# Fitting a minibinder to a deaminase domain, side chain by side chain

How do you cover exposed methionines and phenylalanines when arginines, glutamates and histidines lie right beside them? That was the problem posed by this largely helical site on a CMP/dCMP-type deaminase domain-containing protein. Nothing here was assayed: all structures and binding outcomes were computed predictions.

Target sequence: MNKNGEISCQVYYKAREKALNNGRVYHLAAILRRKGRVIRVGINTHKTHPRFTRTYPDGSIASHMHAEMSVLRFAQPGDTLEVMRFKKCDHTYAMAKPCEHCMRFIREFGISHVRYTNYNGEWEALQP

Starting binder, 64 residues: NPMTEAEFRTYIRRTAARLLRMMENGASRAALRELASQLNDEEFDAVMRVALILDARDERRRRQ

The predicted pose of the binder on its target:
Amino acid sequence: MNKNGEISCQVYYKAREKALNNGRVYHLAAILRRKGRVIRVGINTHKTHPRFTRTYPDGSIASHMHAEMSVLRFAQPGDTLEVMRFKKCDHTYAMAKPCEHCMRFIREFGISHVRYTNYNGEWEALQP
Amino acid sequence: NPMTEAEFRTYIRRTAARLLRMMENGASRAALRELASQLNDEEFDAVMRVALILDARDERRRRQ
Repeated sequence: MNKNGEISCQVYYKAREKALNNGRVYHLAAILRRKGRVIRVGINTHKTHPRFTRTYPDGSIASHMHAEMSVLRFAQPGDTLEVMRFKKCDHTYAMAKPCEHCMRFIREFGISHVRYTNYNGEWEALQP
Repeated sequence: NPMTEAEFRTYIRRTAARLLRMMENGASRAALRELASQLNDEEFDAVMRVALILDARDERRRRQ
């Protein structure tokens, strides 16, 4: 399948729009799928409850790491996860590999397959 | 009536710690989903942020 075709699909176009307009330095989106069907789209800067923006001072780093974590609320065993990041300047893909701590949670919630955009703007697979 | 800020922080911290204990103790995925279902989007995000911080702290302690 052509990777360029994937970015033109409605769900990826919507994910890009949401991520680029998240008001943060990093523009991440995640798609949770079940048997190919989109269950949830998440972004790394869903506005947190105002009380927590003052409580968690390391939020800048943690906030851009939460796109893939935010969709785990809806995860079921066997679901798949796609994580992507976008450059603000030209809207192209950037590196979005989940960190090892995020991968621990991804595995525990039963995600069976992860794809992420890499440094070359291409999709790369990762087994949890 | 909503909780105070202090009550909310305590609730989030306790929930994050509970999540990590469940993971360490091999809790079923159904149990994890049940815990997640008790949280709205904002609460879940806060819990996961705190859980990531706590997990990173615990990782440093486990290193030799």

The binder faced the target with three helices. Each variant was made from the running best, initially this starting design, and compared with it. All changes were in the binder.

## Phe44Gln and Ala46Ile

In the binder's third helix, Phe44 lay against target Leu72 and Arg73, and Ala46 against target Phe52. With both changed, the modelled interaction got much weaker. No reliable bound arrangement emerged. Lost aromatic packing or crowding by isoleucine could have been responsible.

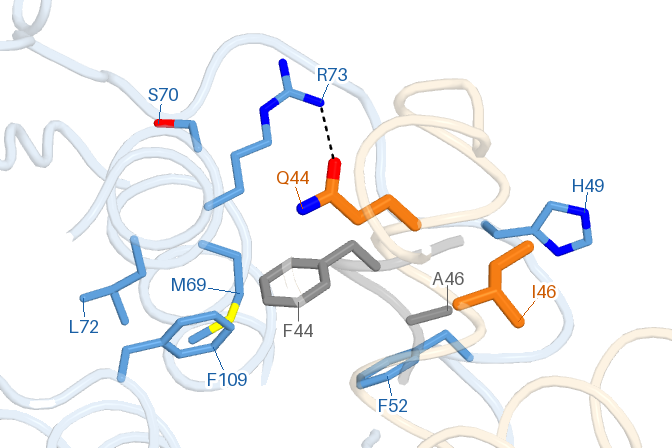
Phe44Gln and Ala46Ile near target Phe52, Leu72 and Arg73, with old side chains gray, new ones orange and target residues blue. Dashes in these pictures mark polar contacts in a single prediction; some don't hold up in repeat predictions, and the text doesn't count them.

## Asp55Asn

Asp55, also in helix 3, hydrogen-bonded to target His101 and formed a salt bridge with target Arg104. The predicted effect was positive, and this variant became the running best. Asparagine hydrogen-bonded to both partners and packed against the target's Arg104 and Phe105. A neutral amide is cheaper to bury than a carboxylate, which may have outweighed the lost salt bridge.

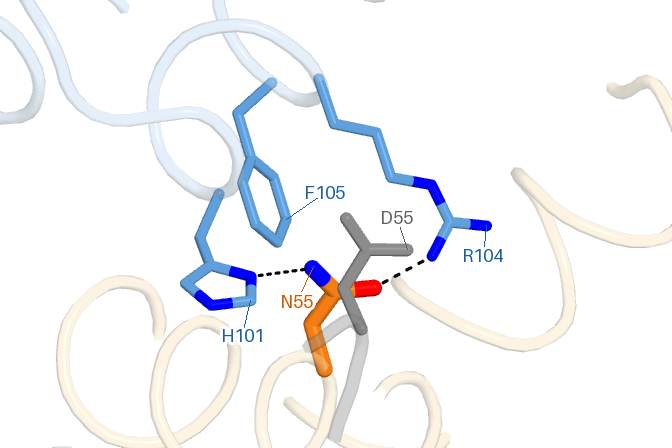
Asp55Asn with target His101, Arg104 and Phe105.

## Glu24Ala and Leu32Phe

Glu24 in helix 1 only grazed target Arg104, while Leu32 in helix 2 rested on target Glu108. The variant was expected to be a weaker binder and was dropped. Both new residues kept the same partners, and a few contacts appeared elsewhere, so the contacts offered no clear explanation.

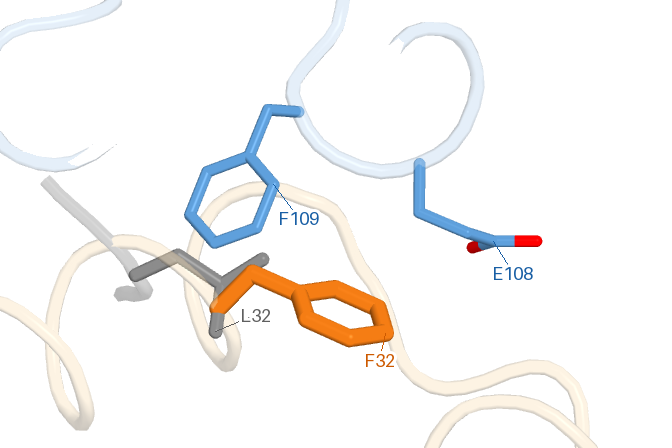
Leu32Phe beside target Glu108 and Phe109.

## Arg29Ser

Arg29 in helix 2 lay against target Pro77 and Gly110. Serine made the design more likely to bind, by the model, and was carried forward. Ser29 and the binder's Leu32 both picked up contact with target Phe109, although binder Asp45 lost touch with target His46. Removing a long, charged side chain may have let helix 2 settle against the ring.

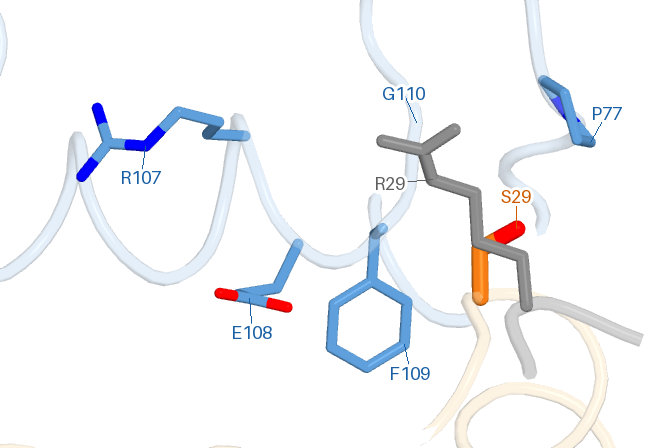
Arg29Ser near target Pro77, Phe109 and Gly110.

## Ala56Arg

Ala56 in helix 3 touched target His101. The modelled interaction stayed about the same, so alanine remained. Arginine met the same histidine, and its extra length and charge apparently added little.

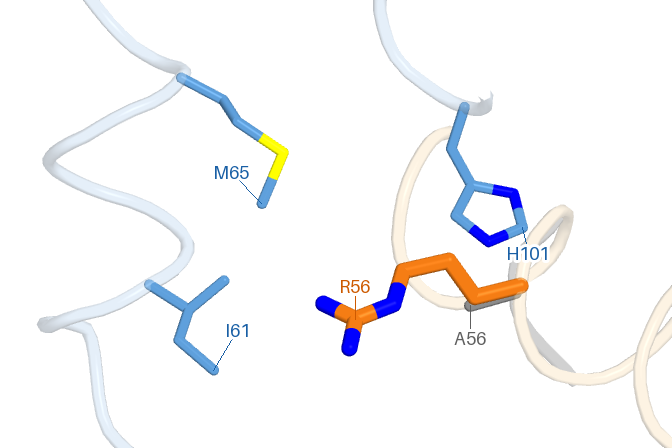
Ala56Arg with target Ile61, Met65 and His101.

## Leu20Asp

Leu20 in helix 1 sat against target Phe105. This change was expected to reduce affinity and was not kept. Aspartate found no lasting partner on the target. A short, charged group was probably a poor substitute for leucine as cover for an aromatic ring.

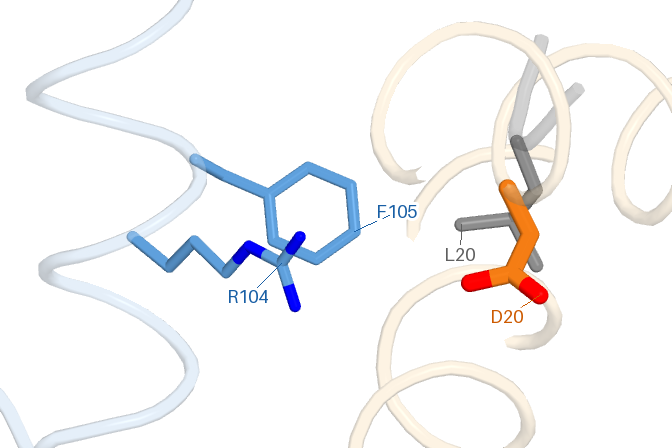
Leu20Asp near target Arg104 and Phe105.

## Leu39Val

Leu39, in the loop before helix 3, hydrogen-bonded through its backbone to target Arg73. The predicted effect was neutral, and the running best stood. Valine preserved the bond, as suited a contact that did not involve the side chain. New contacts elsewhere, including one from the backbone of binder Ala36 to the same arginine, brought no evident benefit.

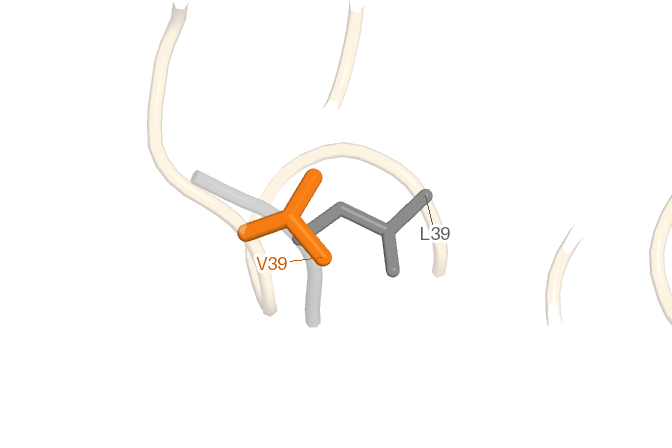
Leu39Val, with no target residue near enough to be drawn.

## Leu52Arg and Ala56Gly

Leu52 in helix 3 nestled among target Met69, His101, Cys102 and Phe105, with nearby Ala56 on that histidine. The modelled interaction got weaker, and the pair was discarded. Arg52 contacted only target Met65 and Cys102, and Gly56 hardly reached target His101. A charge in this mostly nonpolar pocket was a plausible cause, but glycine also removed packing and tends to destabilize helices.

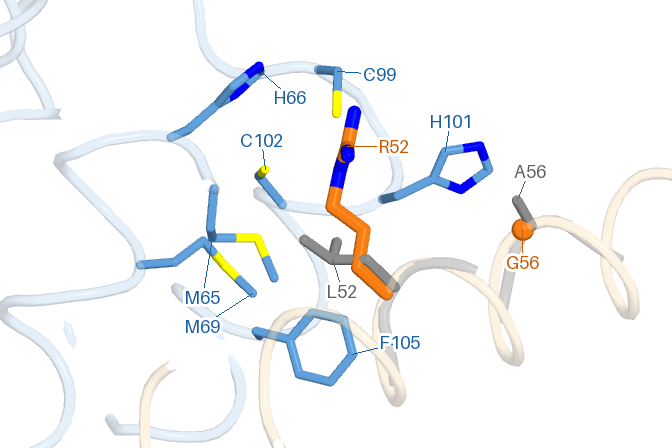
Leu52Arg and Ala56Gly among target Met65, Met69, His101, Cys102 and Phe105.

## Phe44Gln and Arg49Phe

Phe44 still lay on target Leu72 and Arg73, while Arg49 in helix 3 merely brushed target Thr45, Thr48, Ser63 and Met65. This variant was far less likely to bind, by the model, which could not place it with confidence. A second steep decline involving Gln44 cast suspicion on the missing ring, though the accompanying change could have contributed each time.

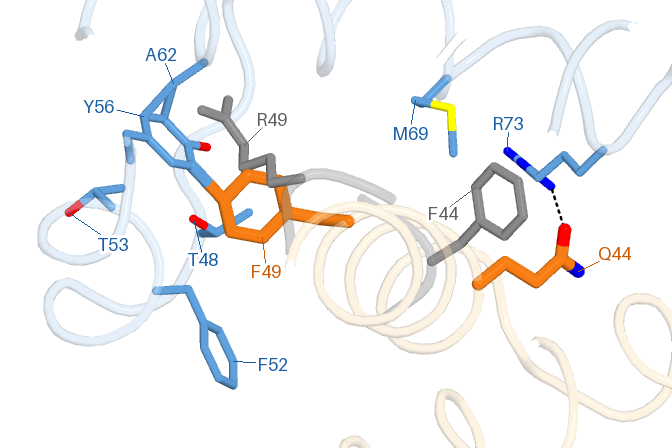
Arg49Phe and Phe44Gln near target Thr48, Phe52, Met69 and Arg73.

## Leu32His and Arg49Met

Leu32 contacted target Glu108 and Phe109, and Arg49 had only its glancing contacts. The predicted effect was negative, so neither change was kept. His32 added hydrogen bonds to target Glu108, including its backbone, and Met49 packed against target Thr48, Phe52 and Ala62. However, binder Ser29 lost target Phe109 and binder Arg9 lost target Thr55. As with phenylalanine earlier, a ring at position 32 may have fitted less well than leucine, but neither was tested alone.

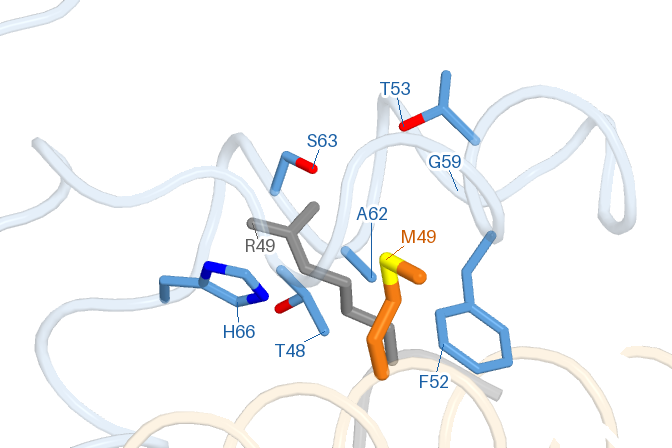
Arg49Met near target Thr48, Phe52 and Ala62.

## Arg57Glu

Arg57 in helix 3 made only marginal contact with target Asp58. Reversing the charge was expected to leave affinity roughly unchanged, and arginine stayed. Glutamate had no consistent target partner, suggesting that this position lay outside the working interface.

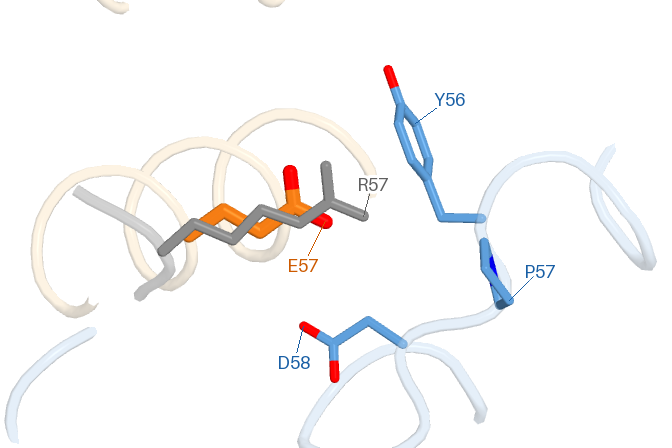
Arg57Glu near target Tyr56, Pro57 and Asp58.

## Phe8Val and Asp45Val

Phe8 in helix 1 touched target Phe52, and Asp45 in helix 3 touched target Met65. The variant was about as likely to bind, by the model, and was not adopted. Val8 contacted target Arg51 and Phe52, while Val45 met target His66 and Ser70. Either both positions were tolerant or the effects cancelled.

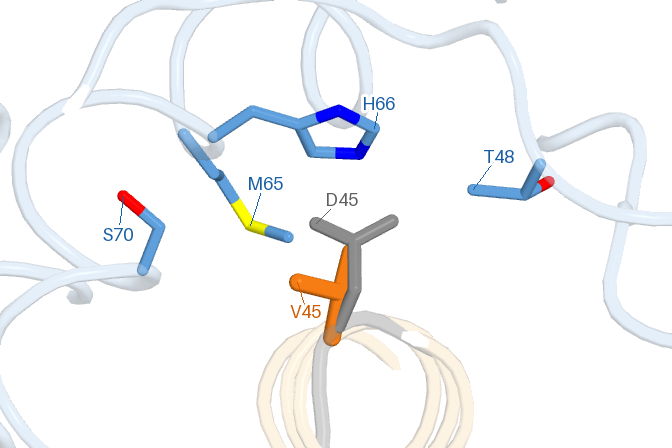
Asp45Val near target Met65, His66 and Ser70.

## Phe44Leu and Arg63Ile

Phe44 packed against target Leu72 and Arg73, and Arg63, near the binder's C-terminus, formed a salt bridge with target Glu100. The pair was expected to reduce affinity sharply, and no dependable complex was predicted. Even a hydrophobic replacement may have been unable to match the broad, flat ring at position 44, although the lost salt bridge could also have mattered.

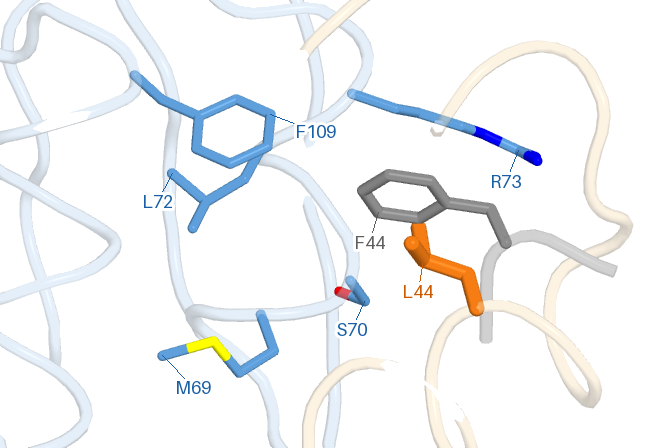
Phe44Leu near target Met69, Leu72, Arg73 and Phe109.

## Arg33Leu

Arg33 in helix 2 skimmed target Ala75, Gln76 and Pro77. The modelled interaction was essentially unchanged, leaving the running best in place. Leucine packed against target Ala75 and Phe109, but the added nonpolar contact seemed to be worth little here.

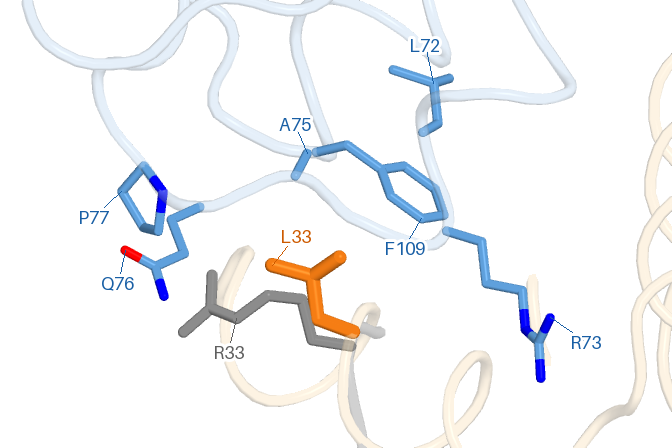
Arg33Leu near target Ala75, Gln76, Pro77 and Phe109.

## Glu24Tyr and Leu52Glu

Glu24 scarcely reached target Arg104, whereas Leu52 filled the pocket formed by target Met69, His101, Cys102 and Phe105. The variant was expected to be a much weaker binder, and its position on the target was left uncertain. Burying a carboxylate in that pocket seemed the likelier cause, though the tyrosine could not be excluded.

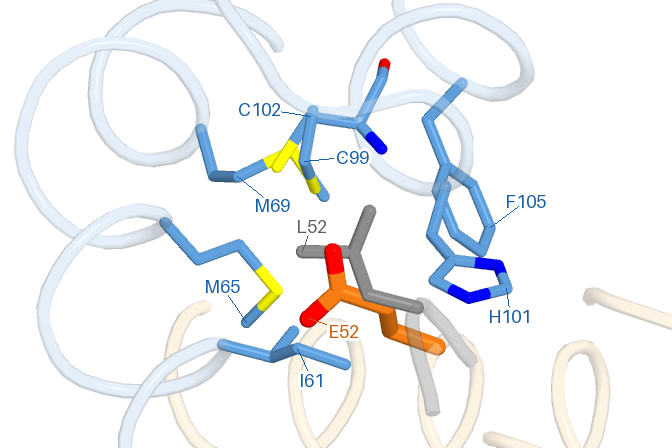
Leu52Glu among target Met69, His101, Cys102 and Phe105.

## Arg49Glu and Leu52Ala

Arg49 lightly touched the target around Thr48 and Ser63, and Leu52 occupied its pocket. Together the changes made the design less likely to bind, by the model, and were dropped. Glu49 packed against target Ser63 and hydrogen-bonded to the backbone of target His64, but Ala52 only grazed target Met69 and Phe105. An underfilled pocket was a reasonable explanation, consistent with the other replacements of Leu52.

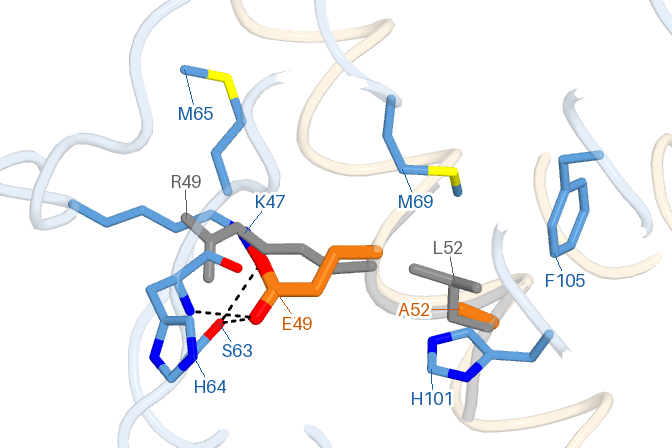
Arg49Glu and Leu52Ala near target Ser63, His64, Met69 and Phe105.

## Arg33Gln and Asp41Glu

Arg33 sat at the fringe of target Ala75, Gln76 and Pro77, while Asp41 in helix 3 formed a salt bridge with target Arg73. The combination was expected to enhance affinity and became the running best. Gln33 hydrogen-bonded to the backbone of target Arg73, and Glu41 paired with target Arg40 instead. The amide may have supplied an anchor that leucine could not, or the longer acid may have reached a better partner. Their contributions were not separated.

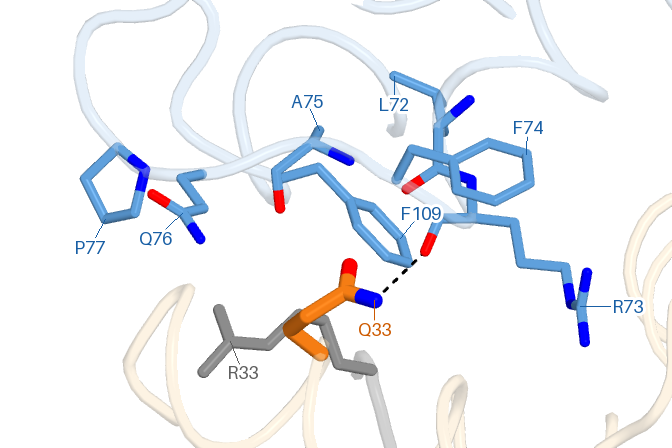
Arg33Gln near target Arg73, Ala75, Gln76 and Pro77.

## Ala56Arg on the updated binder

Ala56 still rested on target His101. The predicted effect was again neutral, and alanine was retained. Arginine kept that contact, and binder Glu42 gained one with target His49, to no apparent advantage.

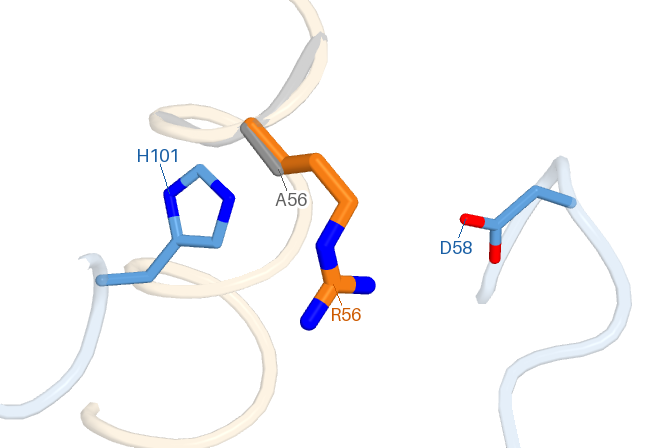
Ala56Arg near target Asp58 and His101, with the old binder superimposed on the new pose.

## The resulting design

The overall best carried Arg29Ser, Arg33Gln, Asp41Glu and Asp55Asn. It was expected to be a much stronger binder than the starting design, and its interface was predicted with confidence.

Final binder: NPMTEAEFRTYIRRTAARLLRMMENGASSAALQELASQLNEEEFDAVMRVALILNARDERRRRQ

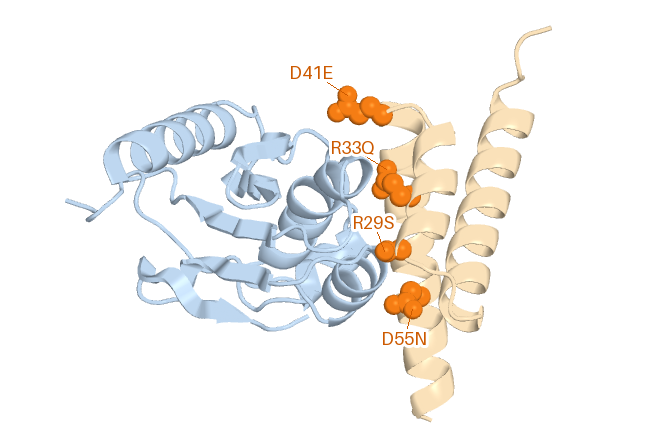
The final complex, with the target pale blue, the binder pale orange and side chains that differ from the start as orange spheres.

## What this target wants from a binder

The predictions favored nonpolar cover for target Met69, Phe105 and Phe109. Binder Leu52 filled the pocket beside the first two, Phe44 spanned target Leu72, Arg73 and Phe109, and Leu19, Leu20, Met23, Met48 and Ala51 surrounded target Phe105. Every variant lacking Phe44 or Leu52 had weaker predicted binding, though each carried a second change. Only Leu20 among these was tested alone.

Around that core, the predictions favored a neutral amide at binder position 55, facing target Arg104, and a small serine at 29, beside target Phe109. Gln33 and Glu41 were favored as a pair, engaging the backbone of target Arg73 and the charge of target Arg40. The substitutions tried singly at binder positions 39, 56 and 57 made little difference.

By the model, the things to avoid were an acid at binder position 20, probably a charged or tiny residue at 52, loss of the ring at 44 and, more tentatively, a ring at 32. Extra contacts alone were a poor guide to predicted affinity.